Computed variants of a nanobody against an IPT/TIG domain-containing protein

The target is an IPT/TIG domain-containing protein from Mycobacterium, and the binder is a nanobody; each chain is numbered sequentially from its first residue.

Target sequence: MANDAPDAPAPPPQPAPPAGPVITAVGGRVLITGAGFLPNHSVTVRITRAGDDIADYLTYTTDADGRLSATLPPTAVAETAQIAASDHRPDPHGDHGLLWSNTVTVADGA

Starting nanobody sequence: QVQLVESGGGLVQPGRSLRLSCAASGYSIRNALLAWYRQAPGKQRELVASIFGNGYANYADSVKGRFTISRDNGKNTVYLQMNSLKPEDTAVYYCNVNTSKYWGQGTQVTVSS

Folding the sequences together gives this model.
């Protein structure tokens, strides 16, 4: 894709994300935000609850700036959970050969 | 209780094809990240292919273009189609649900002239 617009002002430089996309749990609620993903792209959110050996996987779409805003079902985070996200880019050093965000923990009742 | 059962392995000549199956029970694979790994004698287990619930798949470089991972959510089964097999593909193949440590018992693939 050709990058546009020599006549438009360039956006300010964003710092490169370290090693991949980054997510944050907002205020301990069910809202996960993130940056450094591919823009307008499918993102898989993996949720692993404490005491479960099995994760849930949910799909969201990033905005034009590569930002994620994912409101998780309350049942998915009804107990302490670890959350990571991937836009499916390959990474030979990543889990299952995929590039994953950092992991965030969402505490029960937060 | 989650169980994963691999099948479809065997002894084949180089250049031939095999299709591996992994049937899951006690767990719905619908949206899960699924993977095939392999382990040759004396080597570490290595990723072969993985597939997300939306159908996006990744492959190790050594198998790209020859192997295809797929899923049938209605049969709760993941597949690995292995074409143009080489002696280097000889290994025990394991399926995995990328949630924890759930692995099948493995199925042997031997590629020998």
């Amino acid at each position: 894709m050709a990058n546009d617009a020599p006549d438009a002002p360039a956006p300010p430089p964003q710092p490169a994300p370290p090693a991949g996309p980054v997510i944050t749990a907002v205020g301990g609620r069910v809202l996960i935000t993130g940056a450094g993903f591919l823009p307008n792209h499918s993102v898989t959110v993996r949720i692993t609850r404490a005491g479960d050996d099995i994760a849930d996987y949910l799909t969201y779409t990033t905005d034009a700036d590569g930002r994620l805003s994912a409101t998780l079902p309350p049942t998915a985070v009804a107990e302490t959970a670890q959350i990571a996200a991937s836009d499916h880019r390959p990474d030979p050093h990543g889990d299952h050969g995929l590039l994953w965000s950092n992991t965030v923990t969402v505490a029960d009742g937060a | 209780q989650v169980q994963l059962v691999e099948s479809g392995g065997g002894l084949v000549q180089p250049g031939r094809s095999l299709r591996l199956s992994c049937a899951a029970s006690g767990y719905s694979i619908r949206n899960a990240l699924l993977a095939w790994y392999r382990q040759a004698p004396g080597k570490q287990r290595e990723l072969v292919a993985s597939i997300f619930g939306n159908g996006y798949a990744n492959y190790a470089d050594s198998v790209k273009g020859r192997f295809t991972i797929s899923r049938d959510n209605g049969k709760n089964t993941v597949y690995l189609q292995m074409n143009s097999l080489k002696p280097e593909d000889t290994a025990v193949y394991y399926c995995n649900v990328n949630t924890s440590k759930y692995w099948g018992q493995g199925t042997q693939v031997t590629v020998s002239s």

Every structure and every binding effect described here is a computer prediction, and none has been measured.

The first variant combines L33D, G53P and T99N. The starting nanobody serves as the template, the running best to which each variant is compared. In it, Leu33 in CDR1 packs against the target's Tyr57, His96, Leu98 and Trp100. Gly53 in CDR2 has no lasting contact, and Thr99 in CDR3 only grazes Thr48, Asp53 and Tyr57. The variant is inferior by the score, so the template is unchanged. The model finds no pose reliable enough to read new contacts from. A likely factor is the charge that Asp33 brings to a largely apolar, aromatic setting, though the three replacements cannot be separated.

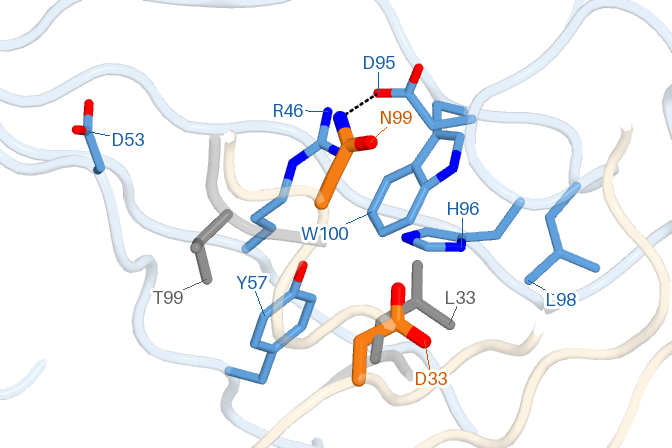
Close-up of L33D and T99N, with old side chains gray, new ones orange, and target residues including Tyr57, His96, Leu98 and Trp100 in blue. Dashes in these pictures mark polar contacts in a single prediction; the text counts only contacts that most of the models share.

The next variant keeps L33D and T99N but pairs them with N54M. Asn54, in CDR2, hydrogen-bonds to the target's Ser42 in the template. Computed binding goes down, and the template stays. Again the binding pose is too uncertain to list contacts. Methionine cannot replace the hydrogen bond of the Asn54 amide, which may add to the burden of a charged residue 33, but the shares of the three replacements remain unknown.

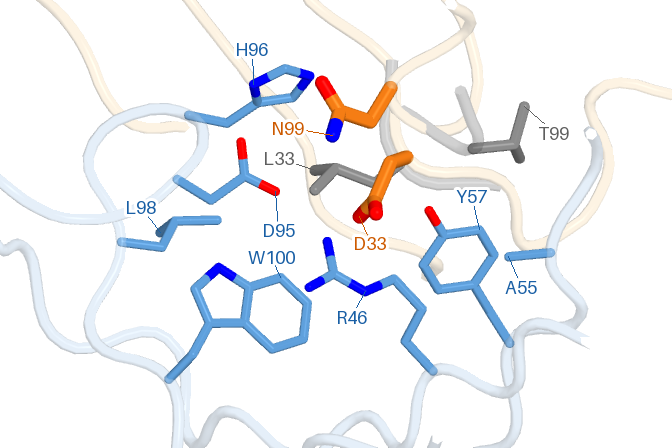
Close-up of T99N and L33D, with the variant laid onto the earlier design's pose, near target residues Tyr57, His96, Leu98 and Trp100.

N58M is a single replacement in CDR2, where Asn58 packs against the target's Leu98. The modelled interaction gets weaker, and the template keeps its asparagine. No trustworthy pose emerges for Met58. Methionine is greasy enough to suit a leucine, so the loss may reflect the missing polar amide rather than a lack of apolar surface.

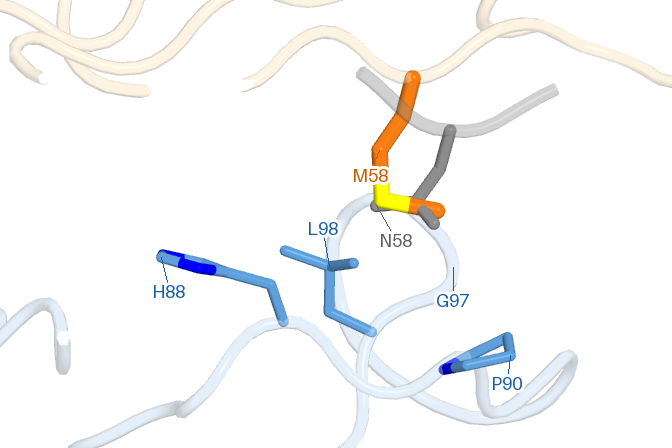
Close-up of N58M, with target residues His88, Pro90, Gly97 and Leu98.

Three replacements come together in N54D + A57S + T99K. Asn54 holds its hydrogen bond to Ser42, Ala57 in CDR2 has no lasting contact, and Thr99 makes only its light touches on Thr48, Asp53 and Tyr57. This variant is computed to be unfavorable relative to the template, which is retained. Its contacts cannot be read with confidence. It brings in two new charges, one negative and one positive, and either could disturb the fit; the result does not say which matters.

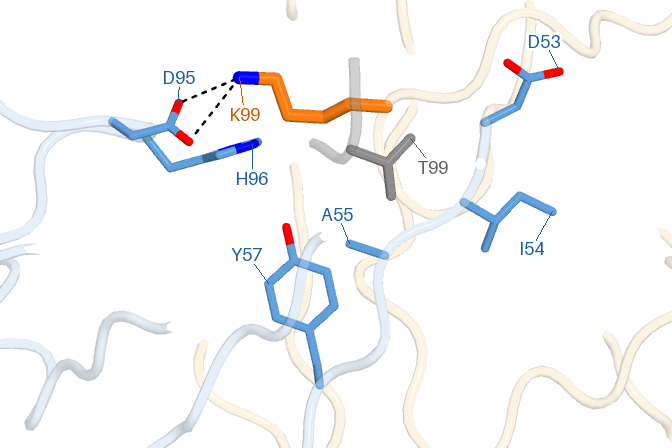
Close-up of T99K, with target residues Asp53, Ile54, Tyr57, Asp95 and His96.

N58A returns to the position facing the target's Leu98, this time shortening the side chain. The outcome is a predicted loss, and Asn58 stays in the template. The model gives no dependable pose for the variant. Alanine, like methionine, lacks the amide, so both results fit the idea that a polar group is useful here, even though the only template contact listed for it is packing.

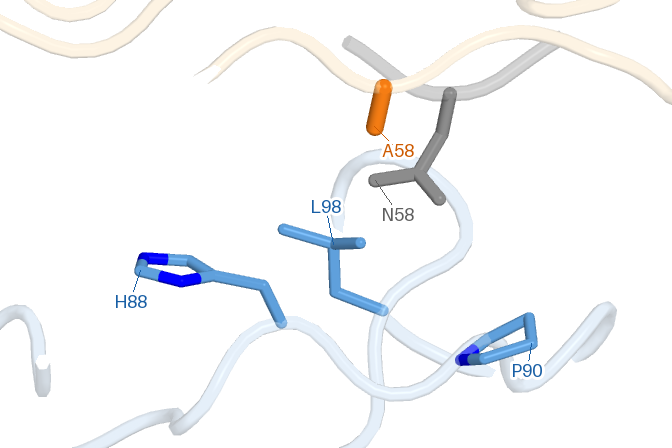
Close-up of N58A, with target residues His88, Pro90 and Leu98.

In N54R, the asparagine that hydrogen-bonds to Ser42 gives way to a long, positively charged arginine. By the score this variant is inferior, and the template does not change. Where Arg54 would settle is not clear from the model. Its greater size and its charge are both plausible reasons for the loss.

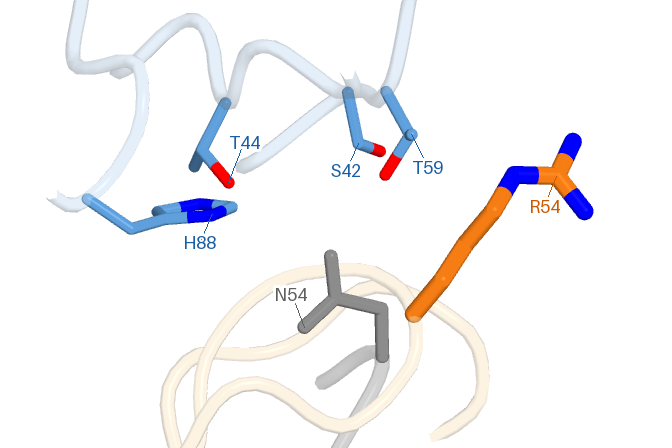
Close-up of N54R, with target residues Ser42, Thr44, Thr59 and His88.

T99W tests a large aromatic residue in CDR3, where Thr99 makes only slight contact with Thr48, Asp53 and Tyr57. Computed binding drops, and the threonine remains. The prediction offers no firm placement for the tryptophan. A small residue that touches the target so lightly may have little room around it for such a bulky replacement.

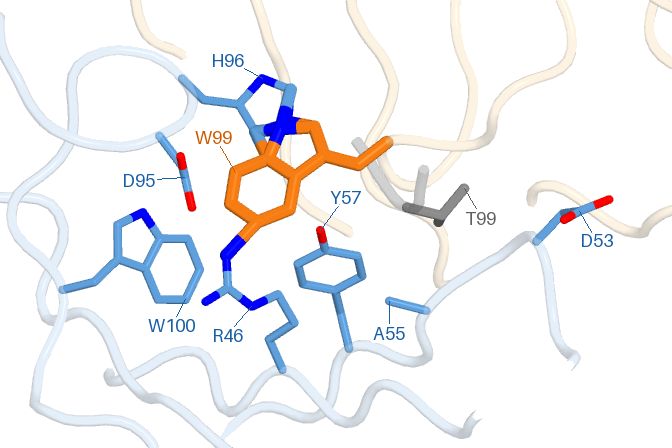
Close-up of T99W, with target residues Asp53, Tyr57, His96 and Trp100 among those drawn.

F52Y adds just a hydroxyl group to a CDR2 phenylalanine that packs against the target's Thr44, His88, Leu98 and Trp100. Small as it is, the change makes the modelled interaction weaker, so Phe52 stays in the template. No new contacts can be assigned with confidence. The extra polar group may be poorly accommodated where the phenylalanine makes mostly apolar and aromatic contacts.

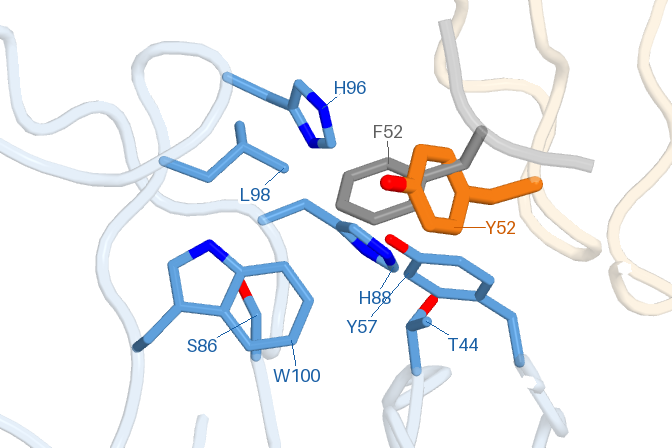
Close-up of F52Y, with target residues Thr44, His88, Leu98 and Trp100 among those drawn.

N31Y places a large aromatic side chain in CDR1, where Asn31 has only a passing contact with the target's Tyr57. The prediction is unfavorable, and the template is left alone. The pose is again too doubtful to show what Tyr31 touches. Its added bulk may be hard to fit beside the target.

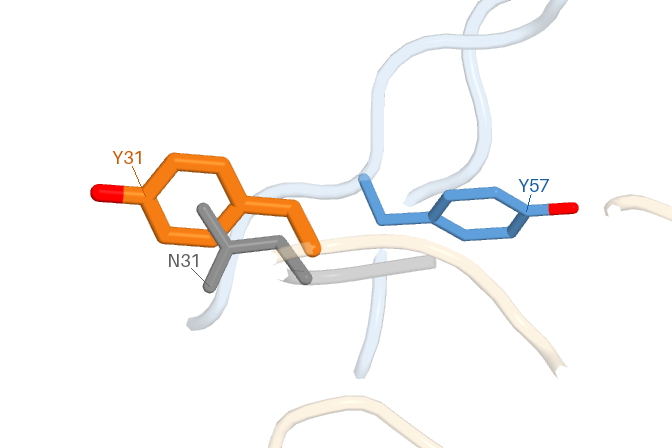
Close-up of N31Y, with the variant laid onto the earlier design's pose, near target residue Tyr57.

The variant A32N + F52P + S100T changes three contact residues at once. Ala32 in CDR1 packs against Tyr57, Phe52 packs against Thr44, His88, Leu98 and Trp100, and the side chain of Ser100 in CDR3 hydrogen-bonds to the backbone of Asp53. The score places the variant below the template, which stands. The model cannot position it reliably. Proline at 52 gives up an aromatic ring, a possible cause, but the other two replacements may contribute as well.

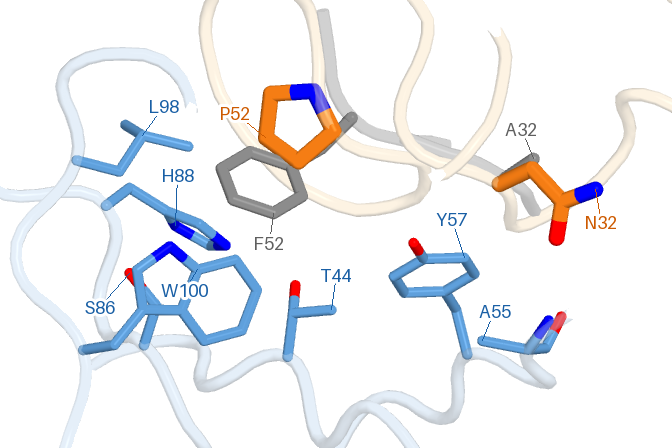
Close-up of F52P and A32N, with the variant laid onto the earlier design's pose, near target residues Thr44, Tyr57, His88, Leu98 and Trp100.

G53P + Y56F + K101S also makes three replacements. Gly53 and Lys101, in CDR2 and CDR3, have no lasting target contact. Tyr56 in CDR2 packs against His88, and its side chain hydrogen-bonds to that residue's backbone. The result is a large predicted gain, and all three replacements enter the template. Pro53 now packs against Tyr57, and Phe56 against His88 and Leu98. Ser101 hydrogen-bonds to Asp53 through both its backbone and its side chain. Elsewhere, Asn31 gains a backbone-to-backbone hydrogen bond with Tyr57, while Ser50 loses its bond to the backbone of His96. More apolar contact in CDR2 probably helps, but the gain belongs to the trio, not to any one member.

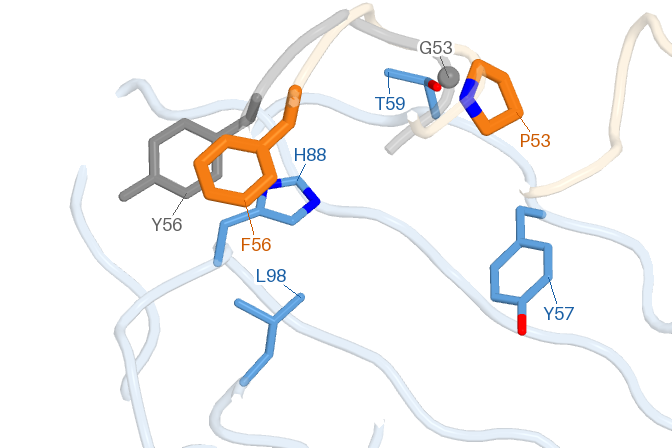
Close-up of Y56F and G53P, with target residues Tyr57, Thr59, His88 and Leu98.

N31Y is now tried in the new template, where Asn31 packs against Asp56 and Leu58 and shares that backbone hydrogen bond with Tyr57. Computed binding goes down sharply, and Asn31 is kept. Tyr31 retains the backbone bond but loses the packing on Asp56 and Leu58; Asn58 gains a hydrogen bond to the backbone of His96. As in the earlier template, the size of the tyrosine is a reasonable suspect.

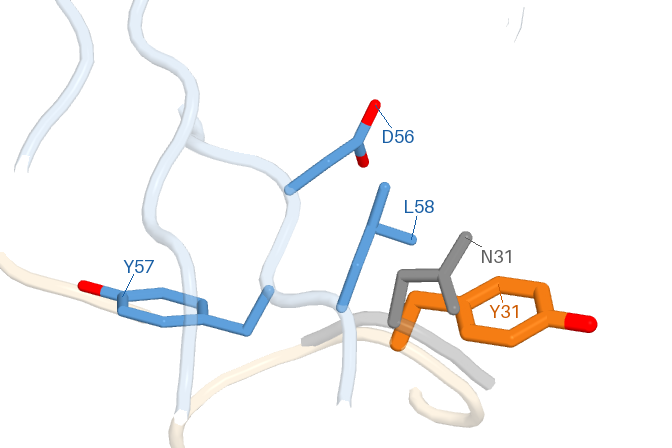
Close-up of N31Y, with target residues Asp56, Tyr57 and Leu58.

Y102W exchanges one aromatic residue for a larger one in CDR3, where Tyr102 packs against the target's Asp53 and Ile54. The variant is far inferior by the score, and the template keeps its tyrosine. The model no longer yields a reliable pose. Since both residues are aromatic, the added size or the missing hydroxyl may be to blame.

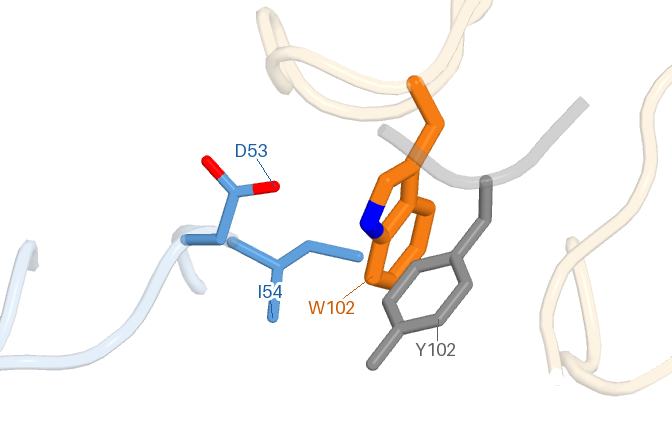
Close-up of Y102W, with target residues Asp53 and Ile54.

F56L keeps CDR2 position 56 apolar but removes the ring that packs against His88 and Leu98. The predicted loss is large, so Phe56 remains. No confident set of contacts replaces the old one. Leucine is still greasy, which suggests that the flat aromatic surface beside His88 matters here.

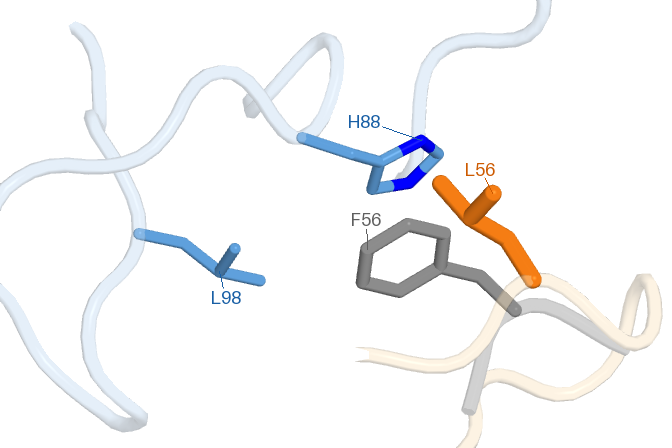
Close-up of F56L, with target residues His88 and Leu98.

F52A cuts back the neighboring phenylalanine, which in the current template packs against Thr44, Tyr57, His88, Leu98 and Trp100. The score barely moves: the variant is about level with the template, which keeps Phe52. Ala52 touches only His88, and the whole pose shifts. Val2 now packs against Ile54, and the Tyr27 side chain bonds to the backbone of Ala55, while Asn31 loses its backbone bond with Tyr57. The new contacts may offset the lost ones, but the contact lists alone do not settle why so large a cut costs so little.

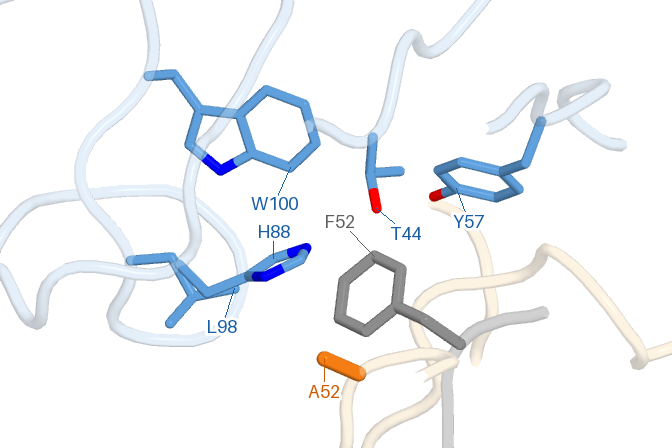
Close-up of F52A, with target residues Thr44, Tyr57, His88, Leu98 and Trp100.

P53S replaces the CDR2 proline that packs against the target's Tyr57. It is computed to be unfavorable, and Pro53 stays. The serine side chain does form a hydrogen bond to the backbone of Tyr57, but the packing is gone. Apolar contact with the tyrosine may therefore be worth more here than the new polar one.

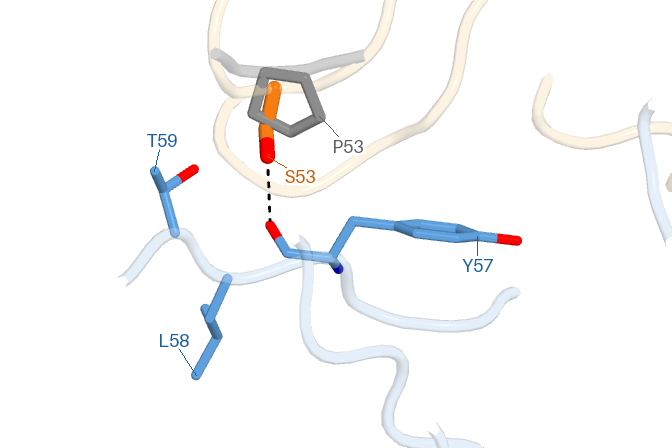
Close-up of P53S, with target residues Tyr57, Leu58 and Thr59.

N54D tests the aspartate on its own. In this template, Asn54 hydrogen-bonds to Ser42 and also packs against Thr59. The modelled interaction becomes much weaker, and the asparagine is retained. Asp54 keeps the bond to Ser42 but loses the contact with Thr59. Around it, Ser50 and Asn58 gain hydrogen bonds to His96, while Asn31 loses its backbone bond with Tyr57. The two side chains are nearly the same size, so the negative charge is the likeliest problem.

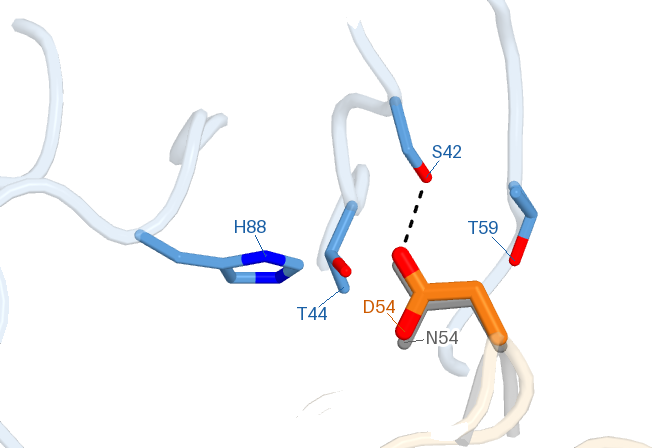
Close-up of N54D, with target residues Ser42, Thr44, Thr59 and His88.

N98K puts a longer, positively charged side chain in CDR3, where Asn98 packs against the target's Tyr57. This one is superior by the score, and Lys98 joins the template. It packs against His96 instead of Tyr57. Ser100 gains contact with Ile54, though the Ser101 side chain loses its hydrogen bond to Asp53. The lysine's greater length probably helps it reach His96.

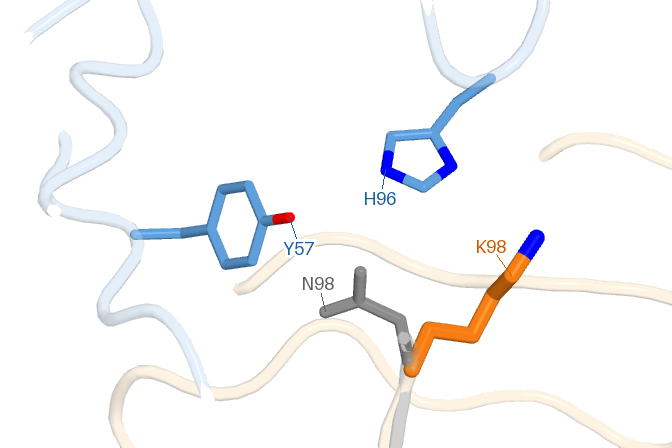
Close-up of N98K, with target residues Tyr57 and His96.

S50Y fills a CDR2 position where Ser50 has no lasting contact in the current template. Computed binding goes up, and Tyr50 is carried forward. Its ring packs against His96, and its side chain hydrogen-bonds to that residue's backbone. Ser100 now contacts Asp53 rather than Ile54, and Ser101 again bonds to Asp53 through both backbone and side chain. A tyrosine can offer aromatic surface and a polar group together, which fits both new contacts.

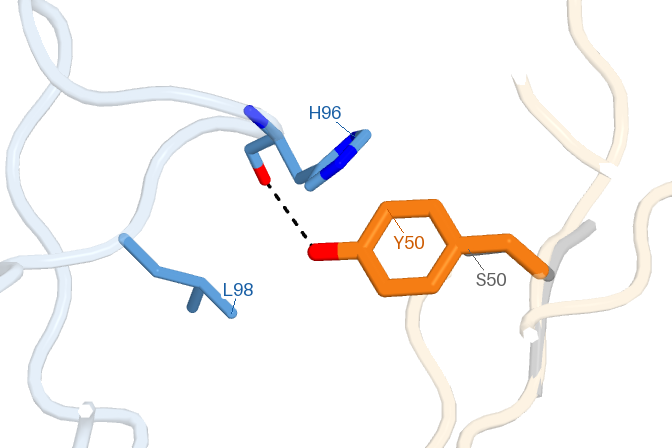
Close-up of S50Y, with target residues His96 and Leu98.

This last variant is the best design overall, with a large predicted gain over the starting nanobody. It carries S50Y + G53P + Y56F + N98K + K101S.

Final nanobody sequence: QVQLVESGGGLVQPGRSLRLSCAASGYSIRNALLAWYRQAPGKQRELVAYIFPNGFANYADSVKGRFTISRDNGKNTVYLQMNSLKPEDTAVYYCNVKTSSYWGQGTQVTVSS

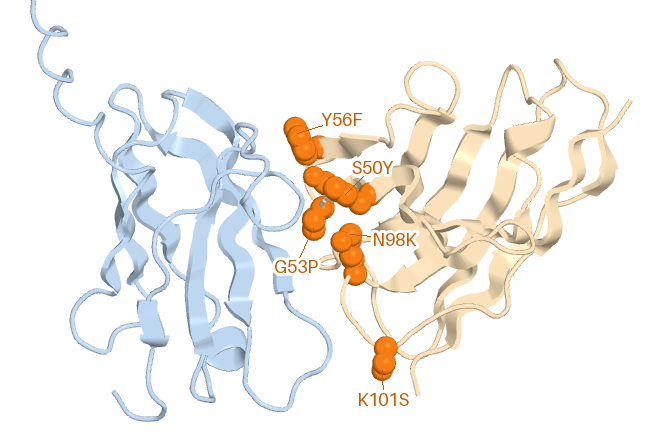
The whole final complex, with the target in pale blue, the binder in pale orange, and the side chains that differ from the start shown as orange spheres.

Taken together, the predictions favor a binder that meets this target mainly with aromatic and apolar side chains, backed by a few well-placed polar ones. In CDR2, position 56 favors phenylalanine against His88 and Leu98, since leucine is much worse. Position 53 favors proline against Tyr57 over serine, and position 50 favors tyrosine, which both packs on His96 and bonds to its backbone. Phe52 makes many contacts, yet alanine scores about the same in the later template, so its ring is not clearly essential; tyrosine there was unfavorable in the first template.

Asn54 appears to need a neutral polar side chain near Ser42 and Thr59, because arginine and aspartate each lose when tried alone. Asn58 is also best left in place, as both methionine and alanine are worse. In CDR3, a long lysine at 98 suits His96, and Tyr102 should stay against Asp53 and Ile54. Ser101 bonds to Asp53 in the final model, but its own value is untested because it arrived with two other replacements.

What to avoid is mostly bulk and misplaced charge: tyrosine at 31, tryptophan at 99 or 102, and either charge at 54. Aspartate at 33 also looks unwise beside Tyr57 and His96, though it was only ever tried in company. The lesson of G53P is similar: it appears in one losing combination and one winning one, so a combined result should not be read as a verdict on any single replacement.